Editing a minibinder against 7-carboxy-7-deazaguanine synthase

The target is bacterial 7-carboxy-7-deazaguanine synthase.

Target sequence: MSTTEAQLVDIFNSIQGEGLYVGERQIFVRLAGCNISCQYCDSESALQIPQEFTVETDPGMHKVQKFKNPTSVDQLVQLIEAFGKDFPVSLTGGEPLLQVDFLKNFLPKLKQKKYLETNGTLPDHLAEIIELIDVVAMDIKLASATGLSSYDKEHRRFLEVAYMKEVFVKIVFTKKSKIKEIDEAVRLIADVDEKIPLVLQPVTPHGAIKHRPLPDQIFAFYNVARRRLKTVRVIPQVHKVLGLS

Starting binder: GREIKVDPLLTKKEGLEFAEKVALGELDKVTIRVPRSLALLIIDIFVDADAFDVNIDDDGYLVVSLAEDIDKLSKETIENNRKEVLRKLREQ

A model of the two together, with the target as the first chain:
Amino acid sequence: MSTTEAQLVDIFNSIQGEGLYVGERQIFVRLAGCNISCQYCDSESALQIPQEFTVETDPGMHKVQKFKNPTSVDQLVQLIEAFGKDFPVSLTGGEPLLQVDFLKNFLPKLKQKKYLETNGTLPDHLAEIIELIDVVAMDIKLASATGLSSYDKEHRRFLEVAYMKEVFVKIVFTKKSKIKEIDEAVRLIADVDEKIPLVLQPVTPHGAIKHRPLPDQIFAFYNVARRRLKTVRVIPQVHKVLGLS
Amino acid sequence: GREIKVDPLLTKKEGLEFAEKVALGELDKVTIRVPRSLALLIIDIFVDADAFDVNIDDDGYLVVSLAEDIDKLSKETIENNRKEVLRKLREQ
Repeated sequence: MSTTEAQLVDIFNSIQGEGLYVGERQIFVRLAGCNISCQYCDSESALQIPQEFTVETDPGMHKVQKFKNPTSVDQLVQLIEAFGKDFPVSLTGGEPLLQVDFLKNFLPKLKQKKYLETNGTLPDHLAEIIELIDVVAMDIKLASATGLSSYDKEHRRFLEVAYMKEVFVKIVFTKKSKIKEIDEAVRLIADVDEKIPLVLQPVTPHGAIKHRPLPDQIFAFYNVARRRLKTVRVIPQVHKVLGLS
Repeated sequence: GREIKVDPLLTKKEGLEFAEKVALGELDKVTIRVPRSLALLIIDIFVDADAFDVNIDDDGYLVVSLAEDIDKLSKETIENNRKEVLRKLREQ
């Protein structure tokens, strides 16, 4: 992993459409690469590292400028500062923690609030930078969604580290998601602390996923989660409703 | 195994009776239509019992069944799960 350079997908200023901070203007920095795949993931993912990344120069205008990958620390700071200093910076992607060595050198150069969107599978990498992060938005990926074995050990350790700061968990579910998967994830969160908020995100139909979850399933998942957690919210992808990136 | 699907919307009494048949071992799986409040109640009763699975299927039916991995559970765990679920069902 590089200490001085990062591979990016794009940079844009938009309205956060997922999780507890929905409705907030943020500068999104999408790092390229991911260590897992997921059938409902709609962000550009780690299949390939692009040769160029894009910067949306006017928020919501879909006008972009292209830059060669990789970017340097100084270049990335400069690109972010062009949007002004009033917005939180959201580190997202694929999986930003794959580039943790770069993040260690980059994050101290930012004054803005630092929001991390992560799949929660790299607890040791999080531990290296958690002091530099303000908010952790942690996904727990259900096995039914990834087709992969459970990440429960990684997720538990990750959440324990993330709890040093503000953290909430987000779980995307489909019509195929099972109550037992939700209950197991909820138990994992509650074992760390019942006060940690959970966002249940019904999938937005796209690609091979043709249908949204039924209301009965949404109510069932909400009730199962509320058995053990104090704060549960059902929040779809709001930016899709608004026509934003 | 012994499975049944019942299409007509069931009353509370009927829904509890079908769930009880799974808890008693008379059926391995039931797929039933019940009012939402009853579905949520039955889910709450079964969700902690490792010997059973409970879900809402693609068509909105409540599904109560023996757990897929029940063969990995001890006989004592299965018996305790059955007793606890039956007690809760009968309290309704």

Nothing here was measured: all structures and effects on binding are computed predictions.

Q: In the binder's loops, Asp48 forms salt bridges with target Arg187, Arg227 and Arg228 but lies near target Asp183, while Asp69 grazes target Lys180. Is predicted binding preserved with D48G/D69A?

A: Yes, essentially, and the starting design remains the incumbent. Gly48 only brushes two of the arginines, and Ala69 makes no steady contact. Relief from charge repulsion may offset the lost bridges.

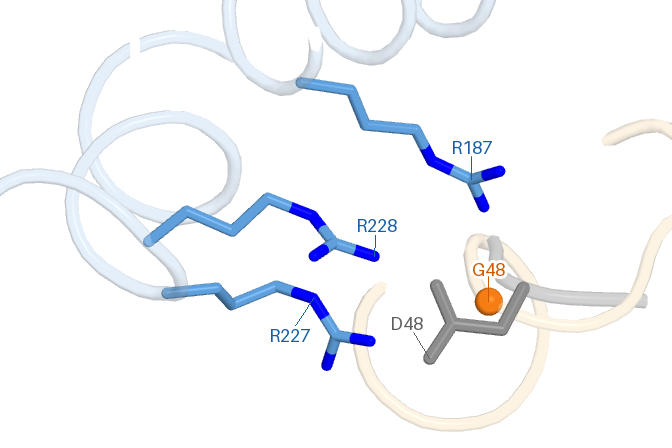
D48G near target Arg187, Arg227 and Arg228, with the old side chain gray, the new orange and target residues blue. These views use one predicted model apiece and draw its polar contacts as dashes; a bond that most other predictions lack is treated as absent in the text.

Q: Binder Ile56, on strand 3, rests against target Asp216 and Gln217. Is I56K/D69Q predicted to grip more firmly than the incumbent?

A: No, far less firmly, and the model finds no reliable placement. Position 69 changed harmlessly last round, so suspicion falls on putting a charge in Ile56's packing site.

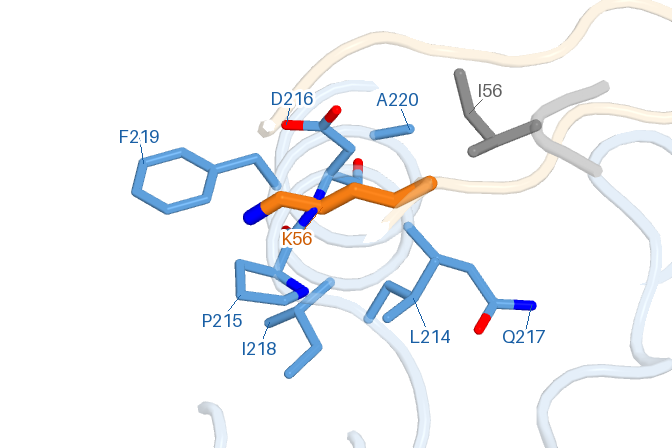
I56K laid onto the earlier design's pose, beside target Leu214 through Ala220.

Q: Binder Asn55, on strand 3, packs against target Lys178 and hydrogen-bonds to the target's Ile179 backbone; Gly15, in helix 1, has no steady contact. Does G15A/N55D hold on as well in the model?

A: Yes, and better, becoming the incumbent. Asp55 keeps both contacts, and binder Arg36 gains packing against target Asp216. A negative charge may suit the nearby target lysines, or alanine may steady helix 1.

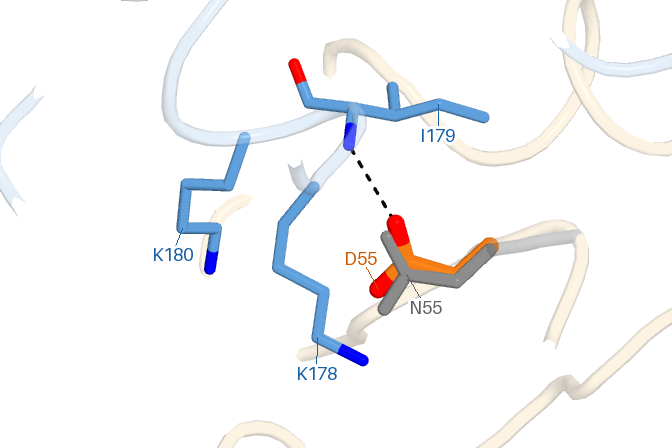
N55D beside target Lys178, Ile179 and Lys180.

Q: Binder Val47, in helix 2, contacts target Asp183, Val224 and Arg227, and loop residue Ala67 grazes target Lys180. What does V47L/A67L do to predicted affinity?

A: It lowers it. Leu47 keeps the same partners, Leu67 has none, and binder Asp53 loses its salt bridge to target Lys180. Extra bulk may shift the fit.

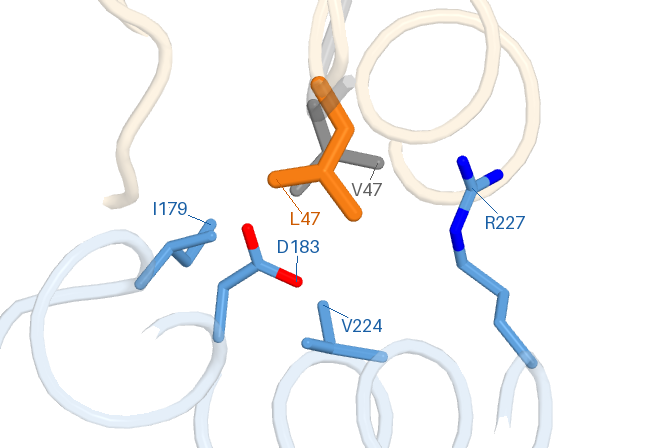
V47L among target Ile179, Asp183, Val224 and Arg227.

Q: Binder Leu40, in helix 2, sits against target Phe219 and Ala220. Ile56, besides packing, now makes a backbone hydrogen bond to target Gln217. Does predicted binding survive L40F/I56Q?

A: It is greatly reduced. Phe40 keeps its partners and adds target Asn223, but Gln56 loses both contacts with Gln217. This again suggests that position 56 needs a nonpolar side chain.

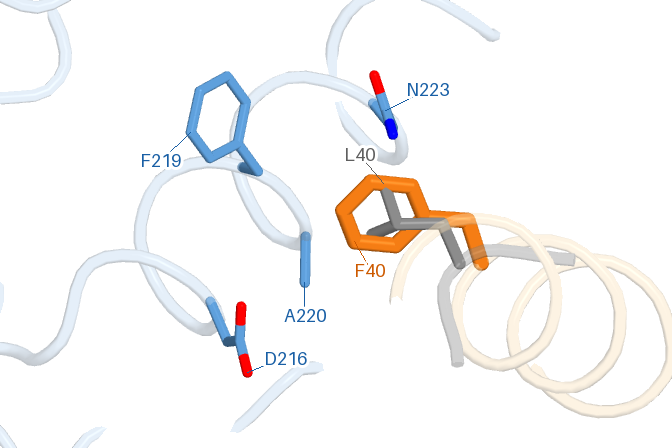
L40F beside target Asp216, Phe219, Ala220 and Asn223.

Q: Binder Arg36, in helix 2, lies against target Asp216 and Phe219 and pairs with the aspartate's charge; Asp48 bridges three target arginines. Would R36M/D48E be expected to bind more firmly than the incumbent?

A: No, much less firmly. Met36 packs but cannot form the salt bridge, and Glu48 no longer reaches target Arg187. Since glycine was tolerated at 48, losing Arg36's charge is the likelier cause.

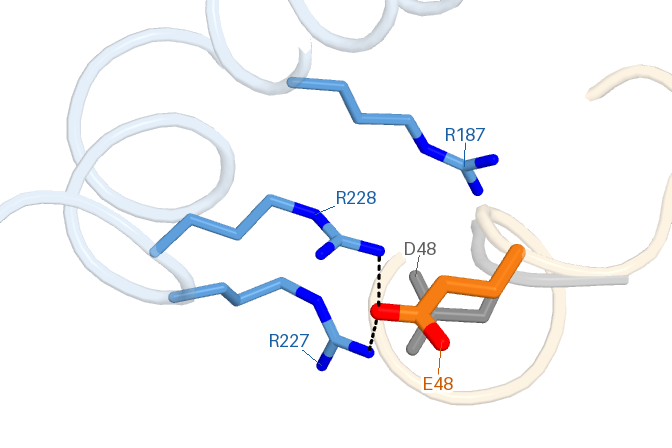
D48E facing target Arg187, Arg227 and Arg228.

Q: Binder Asp53, on strand 3, pairs with target Lys180, and Gly60, on strand 4, just brushes target Leu214. Does the modelled D53E/G60Y variant hold on as well as before?

A: No, far less well. Tyr60 packs against Leu214, but Glu53 loses the salt bridge. The longer acid may be misplaced, or the fold may need glycine's flexibility.

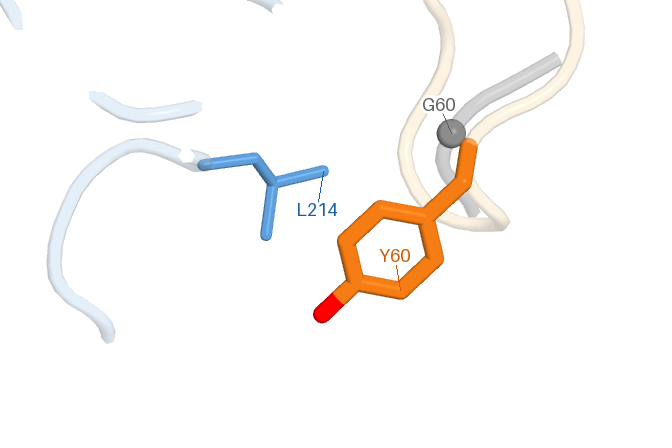
G60Y beside target Leu214.

Q: Binder Asp55 engages target Lys178 and Ile179, while loop residue Asp58 has a backbone hydrogen bond to target Lys175 and a salt bridge to Lys176. How does D55G/D58N affect computed affinity?

A: It lowers it sharply. Gly55 hardly reaches Ile179, and Asn58 merely packs against Lys175. New backbone bonds from binder Asp50 and Phe52 to target Lys180 apparently cannot replace two acids facing a lysine-rich stretch.

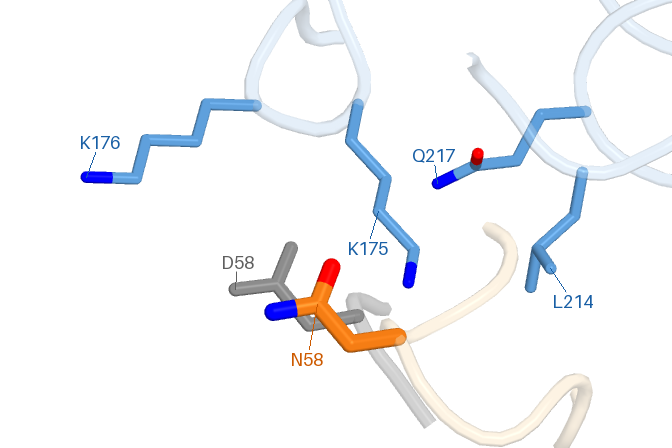
D58N near target Lys175, Lys176, Leu214 and Gln217.

Q: In binder helix 2, Leu40 covers target Phe219 and Ala220, and Asp44 forms a salt bridge with target Arg227. Is predicted binding preserved with L40V/D44E?

A: No, it falls steeply. Val40 contacts only target Asn223, and Glu44 touches Arg227 without bridging. Valine is probably too short to cover the nonpolar patch.

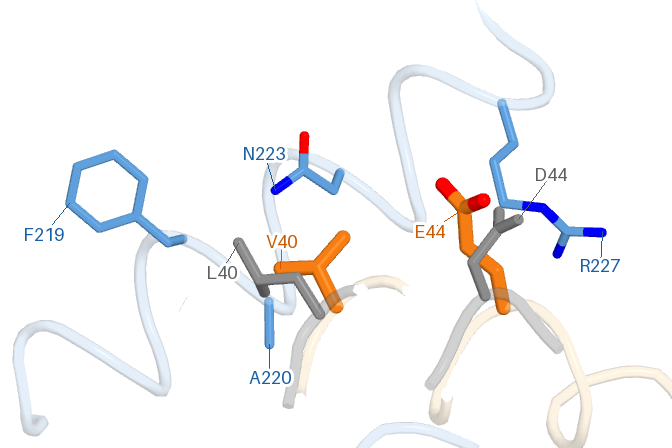
L40V/D44E facing target Phe219, Ala220, Asn223 and Arg227.

Q: Binder Ile43, in helix 2, nestles against target Ile179; loop residue Val34 has no steady target contact. Does the model have V34I/I43T binding more firmly than the incumbent?

A: No, far less firmly. Thr43 still meets Ile179 and Ile34 stays off the target, but binder Arg36 loses some packing and Asp58 its backbone bond. A smaller, polar residue may be a poor match for Ile179.

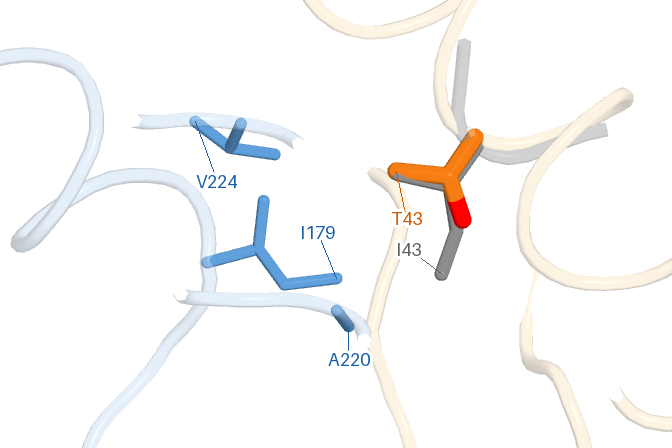
I43T near target Ile179, Ala220 and Val224.

Q: Binder Arg36 engages target Asp216 and Phe219, and Asp58 engages target Lys175 and Lys176. Is R36K/D58I predicted to hold on as well?

A: No, its hold is much weaker. Lys36 keeps the salt bridge but stops packing against Asp216, and Ile58 trades both polar links for packing against Lys175. Arginine's broad tip could matter, as could polarity at 58.

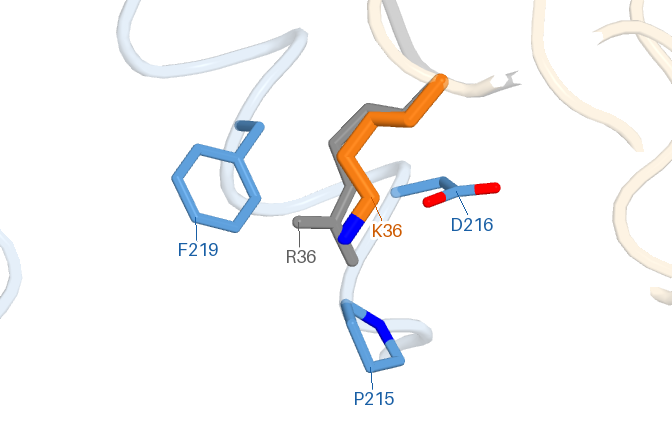
R36K beside target Pro215, Asp216 and Phe219.

Q: Binder Asp44 and Asp58 pair with target Arg227 and Lys176, respectively. What does D44S/D58S do to modelled affinity?

A: It lowers it. Ser44 scarcely touches Arg227, and Ser58 only rests against target Lys175. The missing salt bridges are a plausible cause, though the drop is milder than in the other rounds that replaced Asp58.

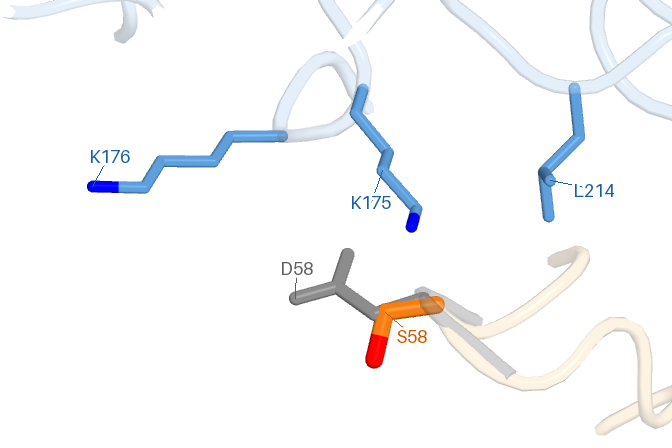
D58S near target Lys175, Lys176 and Leu214.

Q: On binder strand 3, Phe52 skims target Lys180, and Asp55 hydrogen-bonds to the target's Ile179 backbone. Is predicted binding preserved with F52Y/D55H?

A: No, it is greatly reduced, with no dependable bound arrangement. Histidine may fit poorly where both asparagine and aspartate made that bond, although Tyr52 could also be responsible.

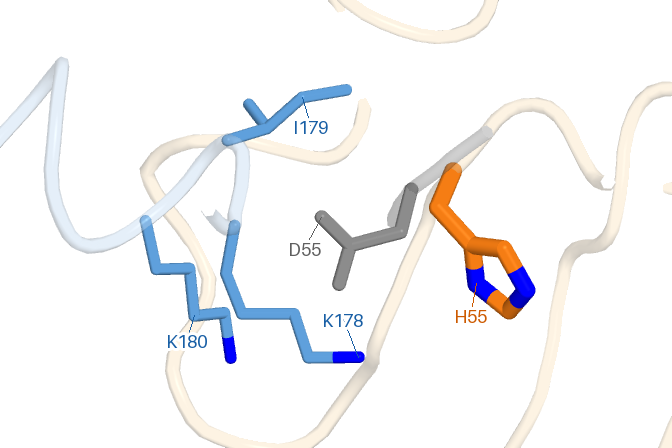
D55H beside target Lys178, Ile179 and Lys180.

Q: Binder Leu40 lies on target Phe219 and Ala220, with Asp44 bridging to target Arg227. Should we expect L40F/D44E to bind more firmly than the incumbent?

A: No, less firmly. Phe40 keeps both partners and Glu44 keeps the bridge, so these contacts do not explain the drop. It is milder than with L40V/D44E, suggesting that phenylalanine covers this patch better than valine.

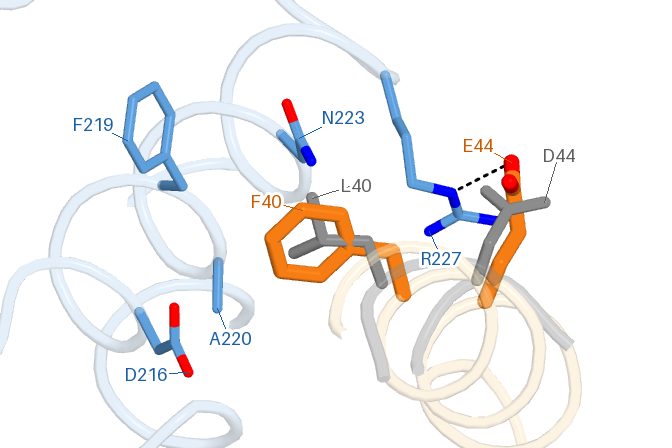
L40F/D44E facing target Asp216, Phe219, Ala220, Asn223 and Arg227.

Q: Binder Asp44 and Asp48 both pair with target Arg227, and Asp48 also with Arg187 and Arg228. Does D44L/D48Q hold on as well in the model?

A: No, far less well, and its position on the target is uncertain. Removing both acids probably leaves the arginine cluster without a countercharge.

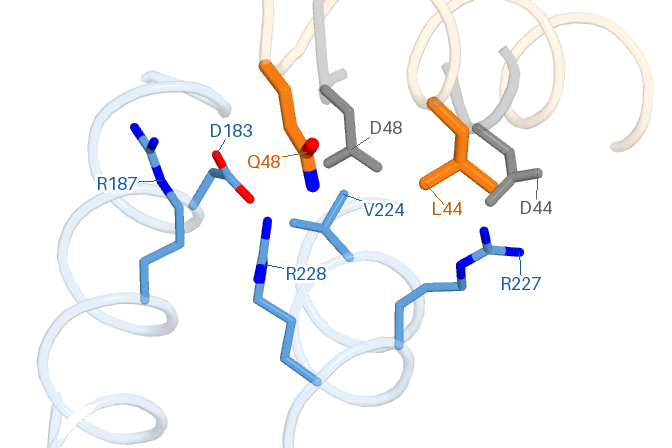
D44L/D48Q near target Asp183, Arg187, Val224, Arg227 and Arg228.

Q: Binder Ile43 meets target Ile179, and Val47, a helical turn away, meets target Asp183, Val224 and Arg227. What does I43W/V47A do to predicted affinity?

A: It lowers it greatly, and no trustworthy complex emerges. Tryptophan may crowd the interface while alanine leaves a gap.

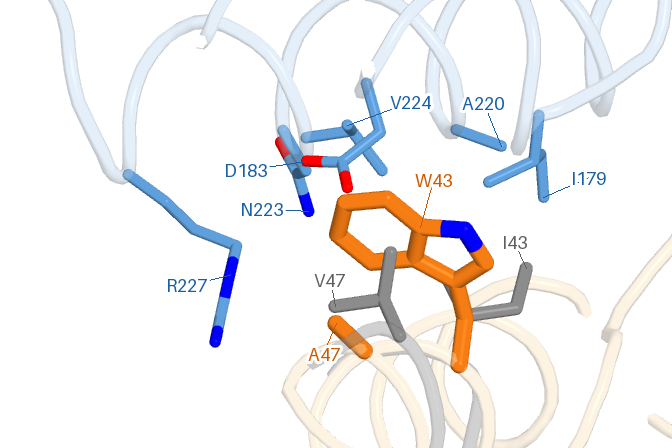
I43W/V47A laid onto the earlier design's pose, near target Ile179, Asp183, Ala220, Asn223, Val224 and Arg227.

Q: Binder Leu40 shields target Phe219 and Ala220, while Asp44 pairs with target Arg227. Is computed binding preserved with L40Q/D44E?

A: No, it drops heavily. Gln40 leaves the patch to hydrogen-bond with target Asn223, Glu44 makes no salt bridge, and binder Val47 loses target Val224 and Arg227. Of the three variants sharing Glu44, the one with Phe40 fares best, which points to a need for nonpolar coverage.

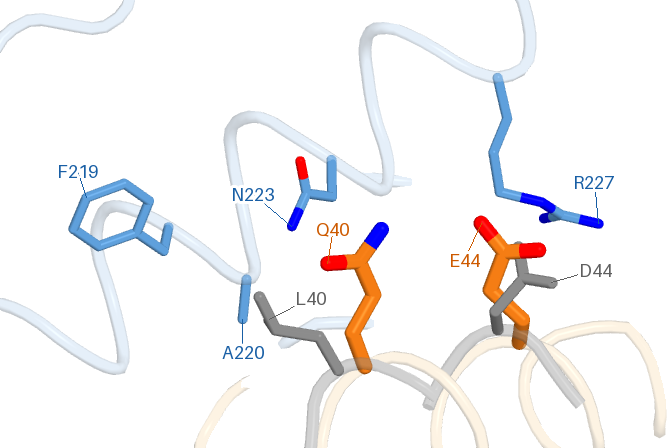
L40Q/D44E facing target Phe219, Ala220, Asn223 and Arg227.

Q: Neither binder Ala39, in helix 2, nor Asn81, in helix 3, steadily touches the target. Is A39K/N81D predicted to bind more firmly than the incumbent?

A: Yes, more firmly, and it becomes the incumbent. Lys39 packs against target Asp216 and joins Arg36 in forming a salt bridge to it. That added pairing is the likely reason, though Asp81, still off the target, could help indirectly.

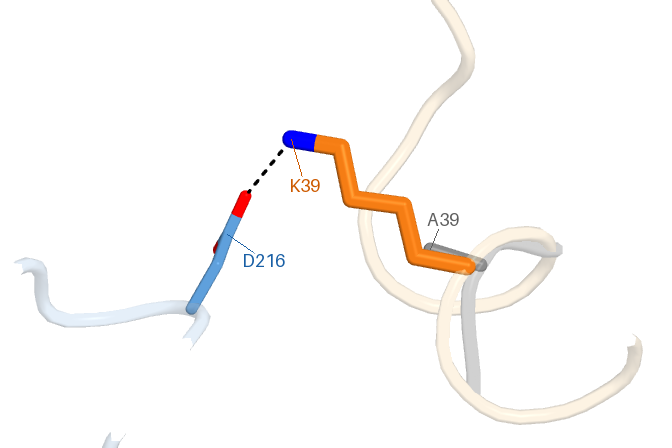
A39K beside target Asp216.

The best design overall carries G15A/A39K/N55D/N81D. It is predicted to bind far better than the start, and the model is confident in its interface.

Final binder: GREIKVDPLLTKKEALEFAEKVALGELDKVTIRVPRSLKLLIIDIFVDADAFDVDIDDDGYLVVSLAEDIDKLSKETIENDRKEVLRKLREQ

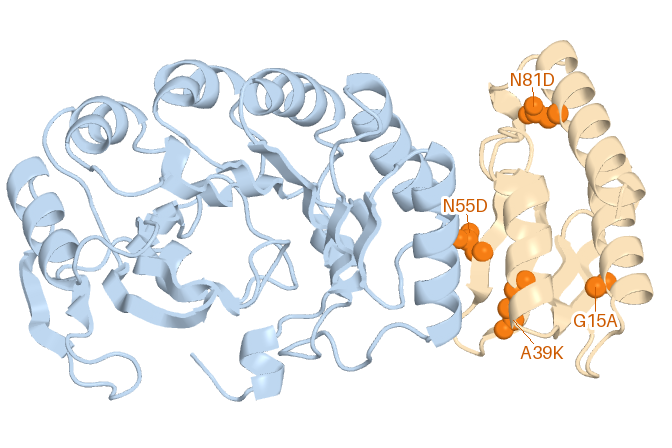
The final complex, with the target pale blue, the binder pale orange and side chains that differ from the start as orange spheres.

The predictions favor a nonpolar center on the binder: Leu40 against target Phe219 and Ala220, Ile43 against Ile179, Val47 against Val224, and Ile56 against Asp216 and Gln217. Every variant that resized these residues or made them polar fared worse, although each included a second edit.

Around that center, they favor complementary charges. Binder Arg36 and Lys39 face target Asp216, while short acids suit the basic patches: Asp44 at target Arg227, Asp53 at Lys180, Asp55 beside Lys178 and the Ile179 backbone, and Asp58 near Lys175. Binder Asp48 appears dispensable while Asp44 remains. The changes to avoid, on these predictions, are removing both of those acids, taking the charge from position 36, and lengthening interface aspartates to glutamate.